A protein surface that mixes nonpolar and charged side chains poses two problems at once: a binder must shield the greasy groups from water without stranding the charges beside them. The target here, an Hpt domain-containing protein from Acidobacteriota, offers such a surface where a helix runs into an acidic loop. The binder is a nanobody, and both chains are numbered sequentially rather than by an antibody scheme. All structures and binding outcomes are predictions, with no affinity measurements behind them.

Target sequence: MGTPQQAMAEALDRLWKQHHPQIVERVSQIESATRALQANELSKDQQGQANAAAHKLAGVLGTFGLTKGTVLAREAELLYAGDAEPDPGSVPRLHEIASELKVLVSSRK

Starting nanobody: QVQLVESGGGLVQAGGSLRLSCAASGFASEIIIYAWYRQAPGKEREWVAAIWPSNGLTKYADSVKGRFTISRDNAKNTVYLQMNSLKPEDTAVYYCYVLTYGDYWGQGTQVTVSA

Predicted structure:
């Protein structure tokens, strides 16, 4: 058993691997909602699902100390918040967010 | 040292108005979003309103749309929530929220709307 800091890091790594499929799915939900928004095909249900996915993603990424990911997920959460469809001008930013989240999630050691 | 200082809460009768303020200081990075959240007793914290300083985009929760207005003073790094036509259901602790490199929460200000 290593130092307390090493033991904490190992525990977080085990939790990351356990949660990773769900984390990937939540990024995918944001991405899919953004493609639907771009195509003018975003349903209210899909918007609500993207908002919830972004909310949960921000929380989980914060647990793992991925501050940039938390910030990106929070912005996506707020862009999909409420019952009004996101402004179409937000599509490029939402694609950028999803792309950055995919990189961040795939490259965590 | 990052600080968020809320003010303007209090007791008001239904139908009345309050204006909440949040002064933000100590941020080195540009602020991406100012927002207000609220938490009623026994409930989860919920989003109320947001403003993007970069382009002026505003968004509101359905429950407050048309009654609340979020705004900011560009010169003061201060965000406001004008709350009109208040209902007892609006009773909550209201939290200022800033998204930048990281996210930051104020300590909250109590709003109580009596019938």
């Amino acid at each position: 058993m290593g130092t307390p800091q090493q033991a904490m890091a190992e525990a977080l790594d085990r939790l990351w691997k356990q949660h990773h499929p769900q984390i990937v799915e939540r990024v995918s939900q944001i991405e899919s909602a953004t493609r639907a928004l771009q195509a003018n095909e975003l349903s209210k249900d899909q918007q609500g699902q993207a908002n919830a996915a972004a909310h949960k993603l921000a929380g989980v990424l914060g647990t793992f100390g991925l501050t940039k990911g938390t910030v990106l997920a929070r912005e996506a959460e707020l862009l999909y918040a409420g019952d009004a469809e996101p402004d179409p001008g937000s599509v490029p930013r939402l694609h950028e967010i999803a792309s950055e989240l995919k990189v961040l999630v795939s490259s965590r050691k | 040292q990052v600080q968020l200082v809320e003010s303007g809460g209090g007791l008001v009768q239904a139908g009345g108005s309050l204006r909440l303020s949040c002064a933000a200081s100590g941020f080195a990075s540009e602020i991406i979003i100012y927002a207000w959240y609220r938490q009623a007793p026994g409930k989860e914290r919920e989003w109320v309103a947001a403003i993007w300083p970069s382009n002026g985009l505003t968004k509101y929760a359905d429950s407050v749309k048309g009654r609340f207005t979020i705004s900011r003073d560009n010169a003061k790094n201060t965000v406001y929530l004008q709350m009109n036509s208040l209902k007892p259901e609006d009773t909550a602790v209201y939290y200022c929220y800033v998204l930048t490199y990281g996210d930051y929460w104020g300590q909250g200000t109590q709003v109580t709307v009596s019938a």

Initially, the nanobody's I33 (CDR1), W47 (framework), W52 and K59 (both CDR2) gather around target L78. K59 also hydrogen bonds to the backbone of target L79 and A81, while L99 in CDR3 lies against target V71, R74 and E75. Framework K65 forms a salt bridge with target D83, which also sits near the like charge of binder D62. Each design makes substitutions in the baseline, the best nanobody so far.

The first design makes G102A in CDR3, where the glycine only grazes target V71. Predicted binding is stronger, and A102 enters the baseline. The alanine makes no closer contact, and binder K59 loses its packing on target A81, so contacts do not explain the gain. Alanine may help by restricting the loop's flexibility.

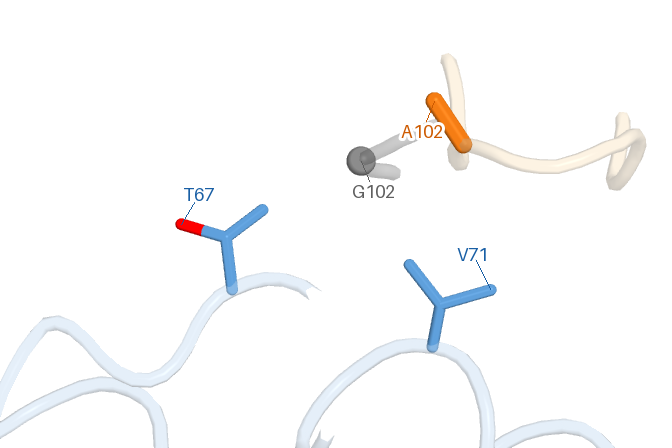
G102A beside target T67 and V71, with the old side chain gray, the new one orange and target residues blue. Here and below, any dashes link polar atoms that lie close in one sampled model; the discussion ignores those that don't recur across predictions.

The next design combines A50Y in CDR2 with Y101L in CDR3. The original residues lightly touch target L78 and V71, respectively. This is expected to be a much weaker binder and is set aside. No reliable pose emerges. A tyrosine may crowd the space around L78, although the change at 101 could also contribute.

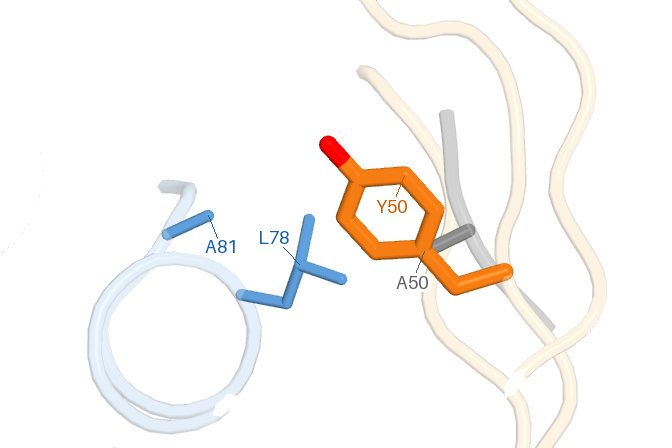
A50Y with target L78 and A81.

Y97E and D103F alter two CDR3 residues: Y97 packs against target R74 and L78, and D103 against V71. The pair is predicted to destabilize the complex greatly, so the baseline stands. E97 forms a salt bridge with target R74, F103 rests on T70, and binder W52 gains a hydrogen bond to E75. However, position 97 no longer covers target L78, and the bridge from binder K65 to D83 disappears. The new polar contacts apparently cannot repay these losses.

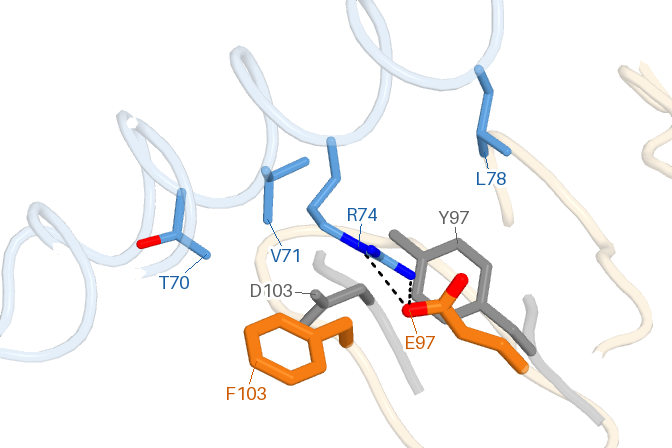
Y97E and D103F with target T70, V71, R74 and L78.

I33F with Y97Q replaces two side chains that rest on target L78, the tyrosine also touching R74. The result is a far poorer predicted binder and is dropped. Its placement on the target is uncertain. Extra bulk at 33 or the missing ring at 97 could each spoil the fit around the leucine.

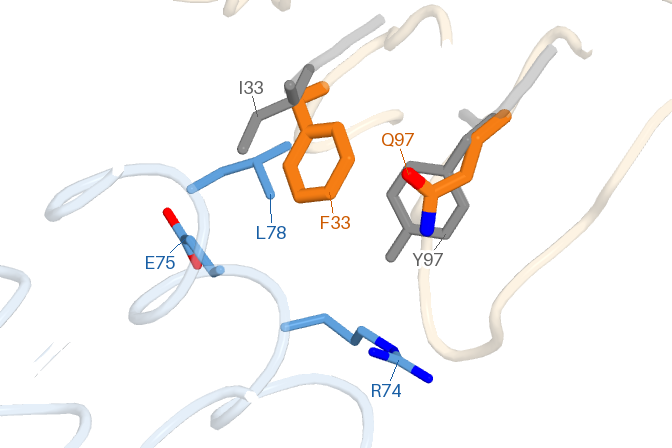
I33F and Y97Q with target R74, E75 and L78.

A50T and Y97D exchange the alanine that skims target L78 and the tyrosine that covers R74 and L78. Predicted binding is much weaker, and neither is kept. The model finds no convincing pose. Both substitutions bring polar groups toward a leucine, a plausible cost, but this design cannot apportion it.

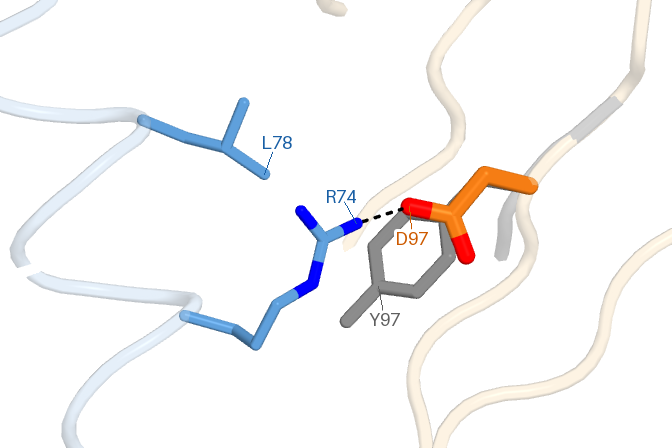
Y97D with target R74 and L78.

W52M, made alone, replaces the CDR2 tryptophan lying across target L78 and L79. It is predicted to weaken binding sharply, and W52 stays. The complex no longer has a well-defined arrangement. Methionine is also hydrophobic, which suggests that the leucines need the broad, rigid face of the indole and not merely a nonpolar neighbor.

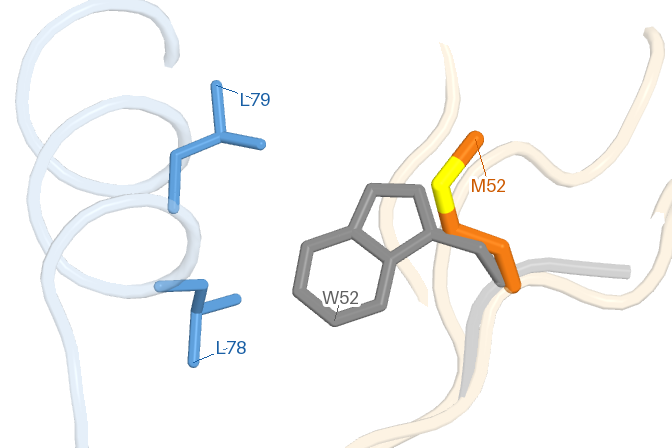
W52M placed on the baseline pose, with target L78 and L79.

I32E changes a CDR1 residue at the edge of target E75, and Y97H accompanies it at the contact with R74 and L78. This design is expected to be a far weaker binder and is not retained. E32 places a negative charge near target E75, while H97 reaches R74 but not L78. Binder Y37 gains a hydrogen bond to target E77, and K59 one to the L78 backbone, yet repulsion and lost packing probably outweigh them.

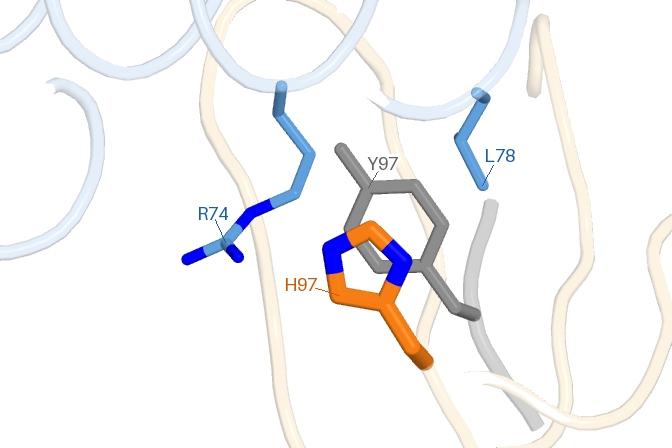
Y97H with target R74 and L78.

K59L and L99N act at opposite ends of the site. K59 donates hydrogen bonds to the backbone of target L79 and A81, and L99 packs on V71 and E75. Together they are predicted to destabilize the complex severely, leaving the baseline unchanged. No dependable pose results. Leucine's side chain cannot donate hydrogen bonds, and asparagine is a poor cover for valine, so either could be responsible.

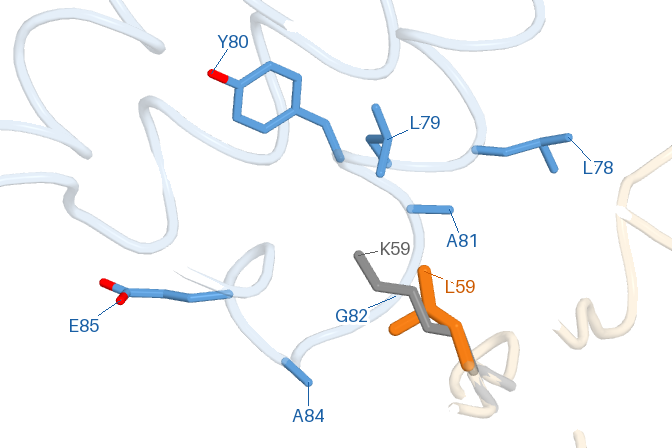
K59L placed on the baseline pose, with target L78 through G82, A84 and E85.

Y97R and D103S replace the ring against target R74 and L78 and the aspartate against V71. Predicted binding is far weaker, and the pair is discarded. With no trustworthy pose, the reason is conjectural: adding a positive charge and removing a negative one should both be unfavorable near target R74, and the ring is lost again.

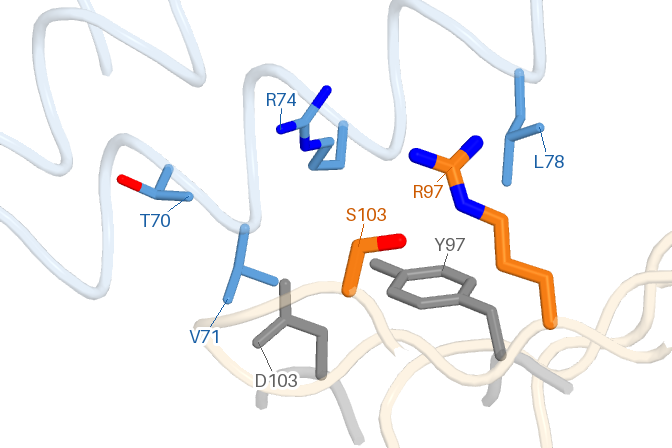
Y97R and D103S with target T70, V71, R74 and L78.

In the design carrying I33N and K59R, the affected contacts are the isoleucine's packing on target L78 and the lysine's hydrogen bonds to the L79 and A81 backbone. It is a much poorer predicted binder and goes no further. Its binding geometry is unresolved. Asparagine gives up nonpolar surface, and arginine, despite preserving the charge, may not fit where the lysine's compact amino group does.

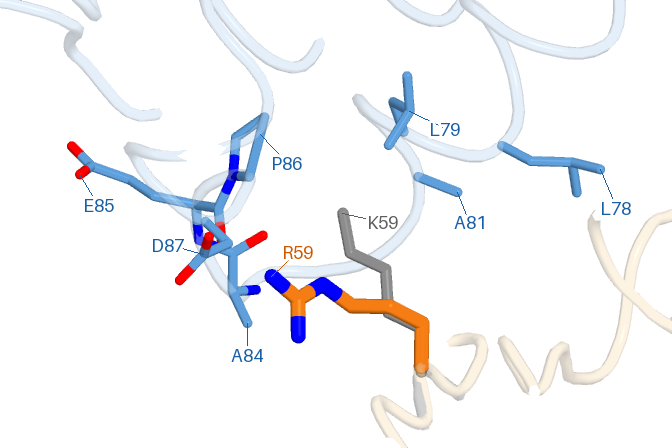
K59R placed on the baseline pose, with target L78, L79, A81 and A84 through D87.

A102N revisits the position that just brushes target V71. It is predicted to weaken binding, so alanine remains. Asparagine touches V71 just as lightly. The backbone of binder Y101 gains a hydrogen bond to target K68 and K59 regains A81, but L99 loses its packing on V71. Position 102 may therefore matter through the way it sets up the rest of CDR3.

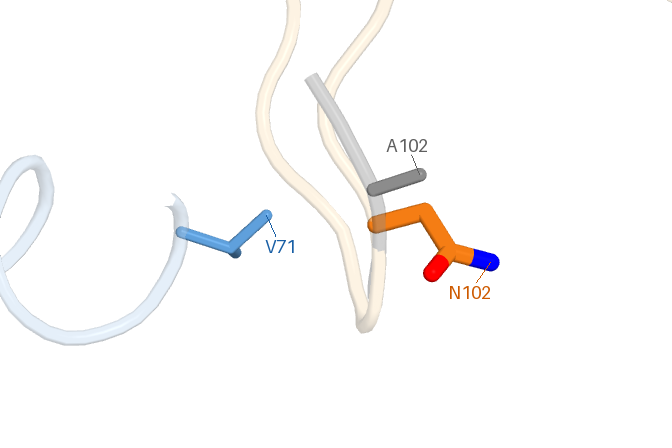
A102N with target V71.

A50T now appears alone, replacing the methyl group at the margin of target L78. The design is expected to be a much weaker binder, and A50 is retained. No credible pose is obtained. Since even threonine is not tolerated, this position probably has little room, which would also account for the A50Y design. The result further means that the earlier loss with A50T and Y97D says little about the aspartate.

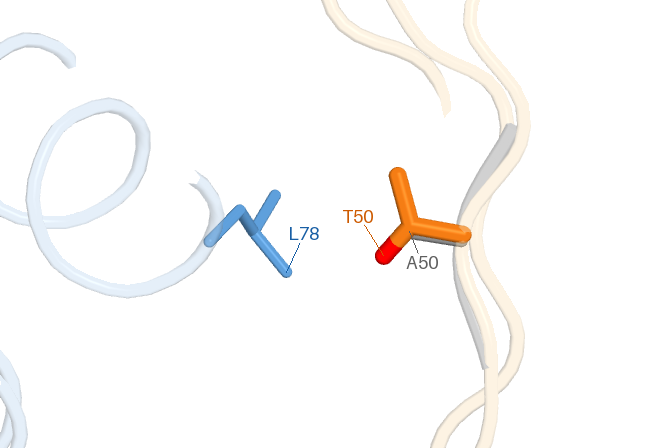
A50T with target L78.

L57Y changes a CDR2 leucine with no consistent target contact, and T100S a CDR3 threonine that barely reaches target V71. The pair is predicted to stabilize the complex and becomes the baseline. Y57 packs on target D87 and hydrogen bonds to its backbone, while S100 still only grazes V71. Binder K59 adds packing on L79 and A81, although the K65 salt bridge and the Y97 contact with R74 are lost. The tyrosine's reach into the target loop is the likelier cause, but the substitutions are not tested separately.

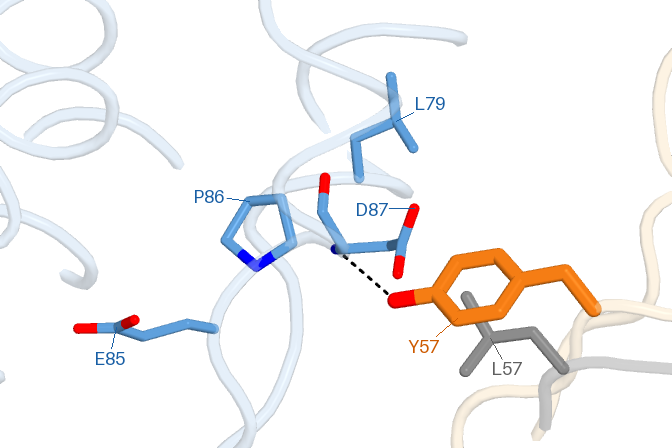
L57Y with target L79, E85, P86 and D87.

Y57K and L99F replace the tyrosine at target D87 and the leucine lying on V71, R74 and E75. Predicted binding is much weaker, and the baseline holds. The model cannot place this variant with confidence. Lysine might seem suited to an acidic loop, but it may not reproduce the ring's packing and backbone hydrogen bond. Phenylalanine may also be too large against the helix.

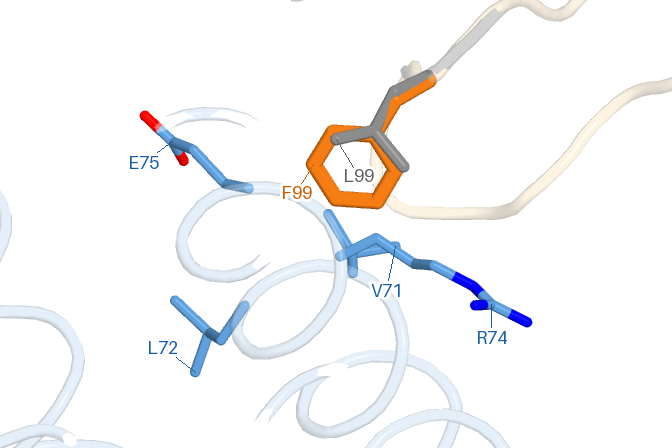
L99F placed on the baseline pose, with target V71, L72, R74 and E75.

I33W enlarges the residue packed against target E75 and L78, while Y57V shortens the one bonded to the D87 backbone. This far poorer predicted binder is also set aside. It has no settled pose. Valine lacks the tyrosine's reach and hydroxyl, and tryptophan may overfill position 33, as phenylalanine may have done.

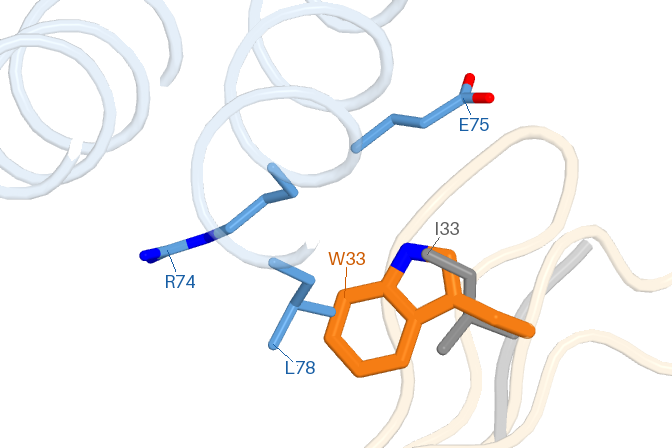
I33W placed on the baseline pose, with target R74, E75 and L78.

E30P replaces a CDR1 glutamate with no steady target contact, and D103E lengthens an aspartate that, in this baseline, forms a salt bridge with target R74. The combination is predicted to strengthen binding and is adopted. E103 keeps the bridge and also packs against R74, and binder Y57 gains contact with L79. The extra methylene plausibly improves the fit to arginine, though P30, still without a steady contact, could help by stiffening its loop.

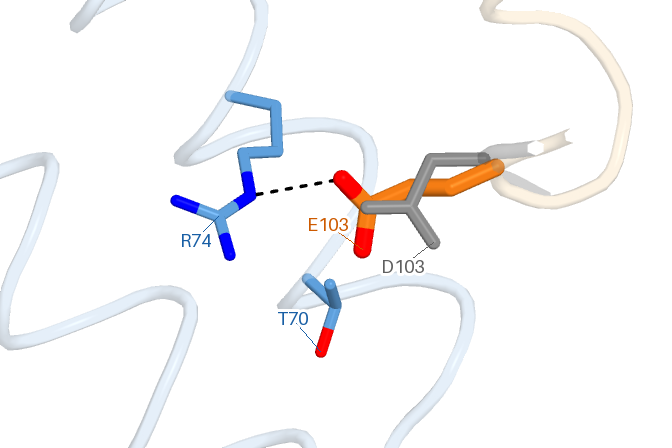
D103E with target T70 and R74.

This last design is the best overall. Carrying E30P, L57Y, T100S, G102A and D103E, it has a confidently modelled interface and is expected to be a much stronger binder than the starting nanobody.

Final nanobody: QVQLVESGGGLVQAGGSLRLSCAASGFASPIIIYAWYRQAPGKEREWVAAIWPSNGYTKYADSVKGRFTISRDNAKNTVYLQMNSLKPEDTAVYYCYVLSYAEYWGQGTQVTVSA

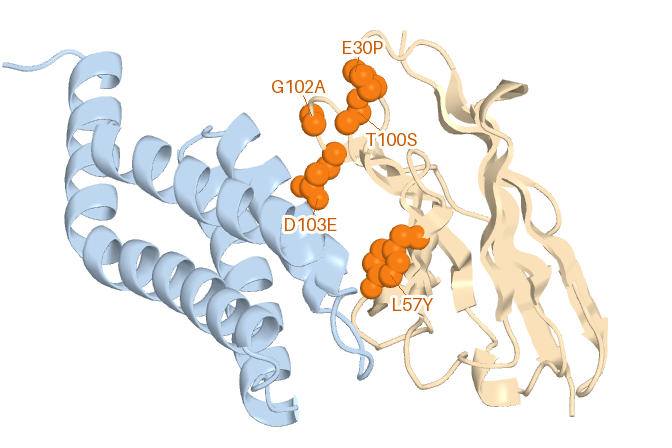
The final complex, with the target pale blue, the binder pale orange and side chains that differ from the start shown as orange spheres.

For this target, the predictions favor a close nonpolar fit around its L78 and L79, supplied by binder I33, W47 and W52, with a small alanine at 50. The target loop is best served by side chains that hydrogen bond to its backbone, K59 and Y57. Along the helix, the favored arrangement has binder L99 over V71, R74 and E75, an acidic residue at 103 paired with R74, and alanine rather than glycine or asparagine at 102.

The clearest changes to avoid, because they are tested alone, are trading the ring at 52 for methionine and enlarging position 50 even to threonine. Paired substitutions argue more tentatively against replacing Y97, making 33 or 99 aromatic or polar, altering K59, or placing an acid at 32 beside target E75. Overall, the predictions favor polar contacts added at the rim while the packing on the target's leucines stays intact.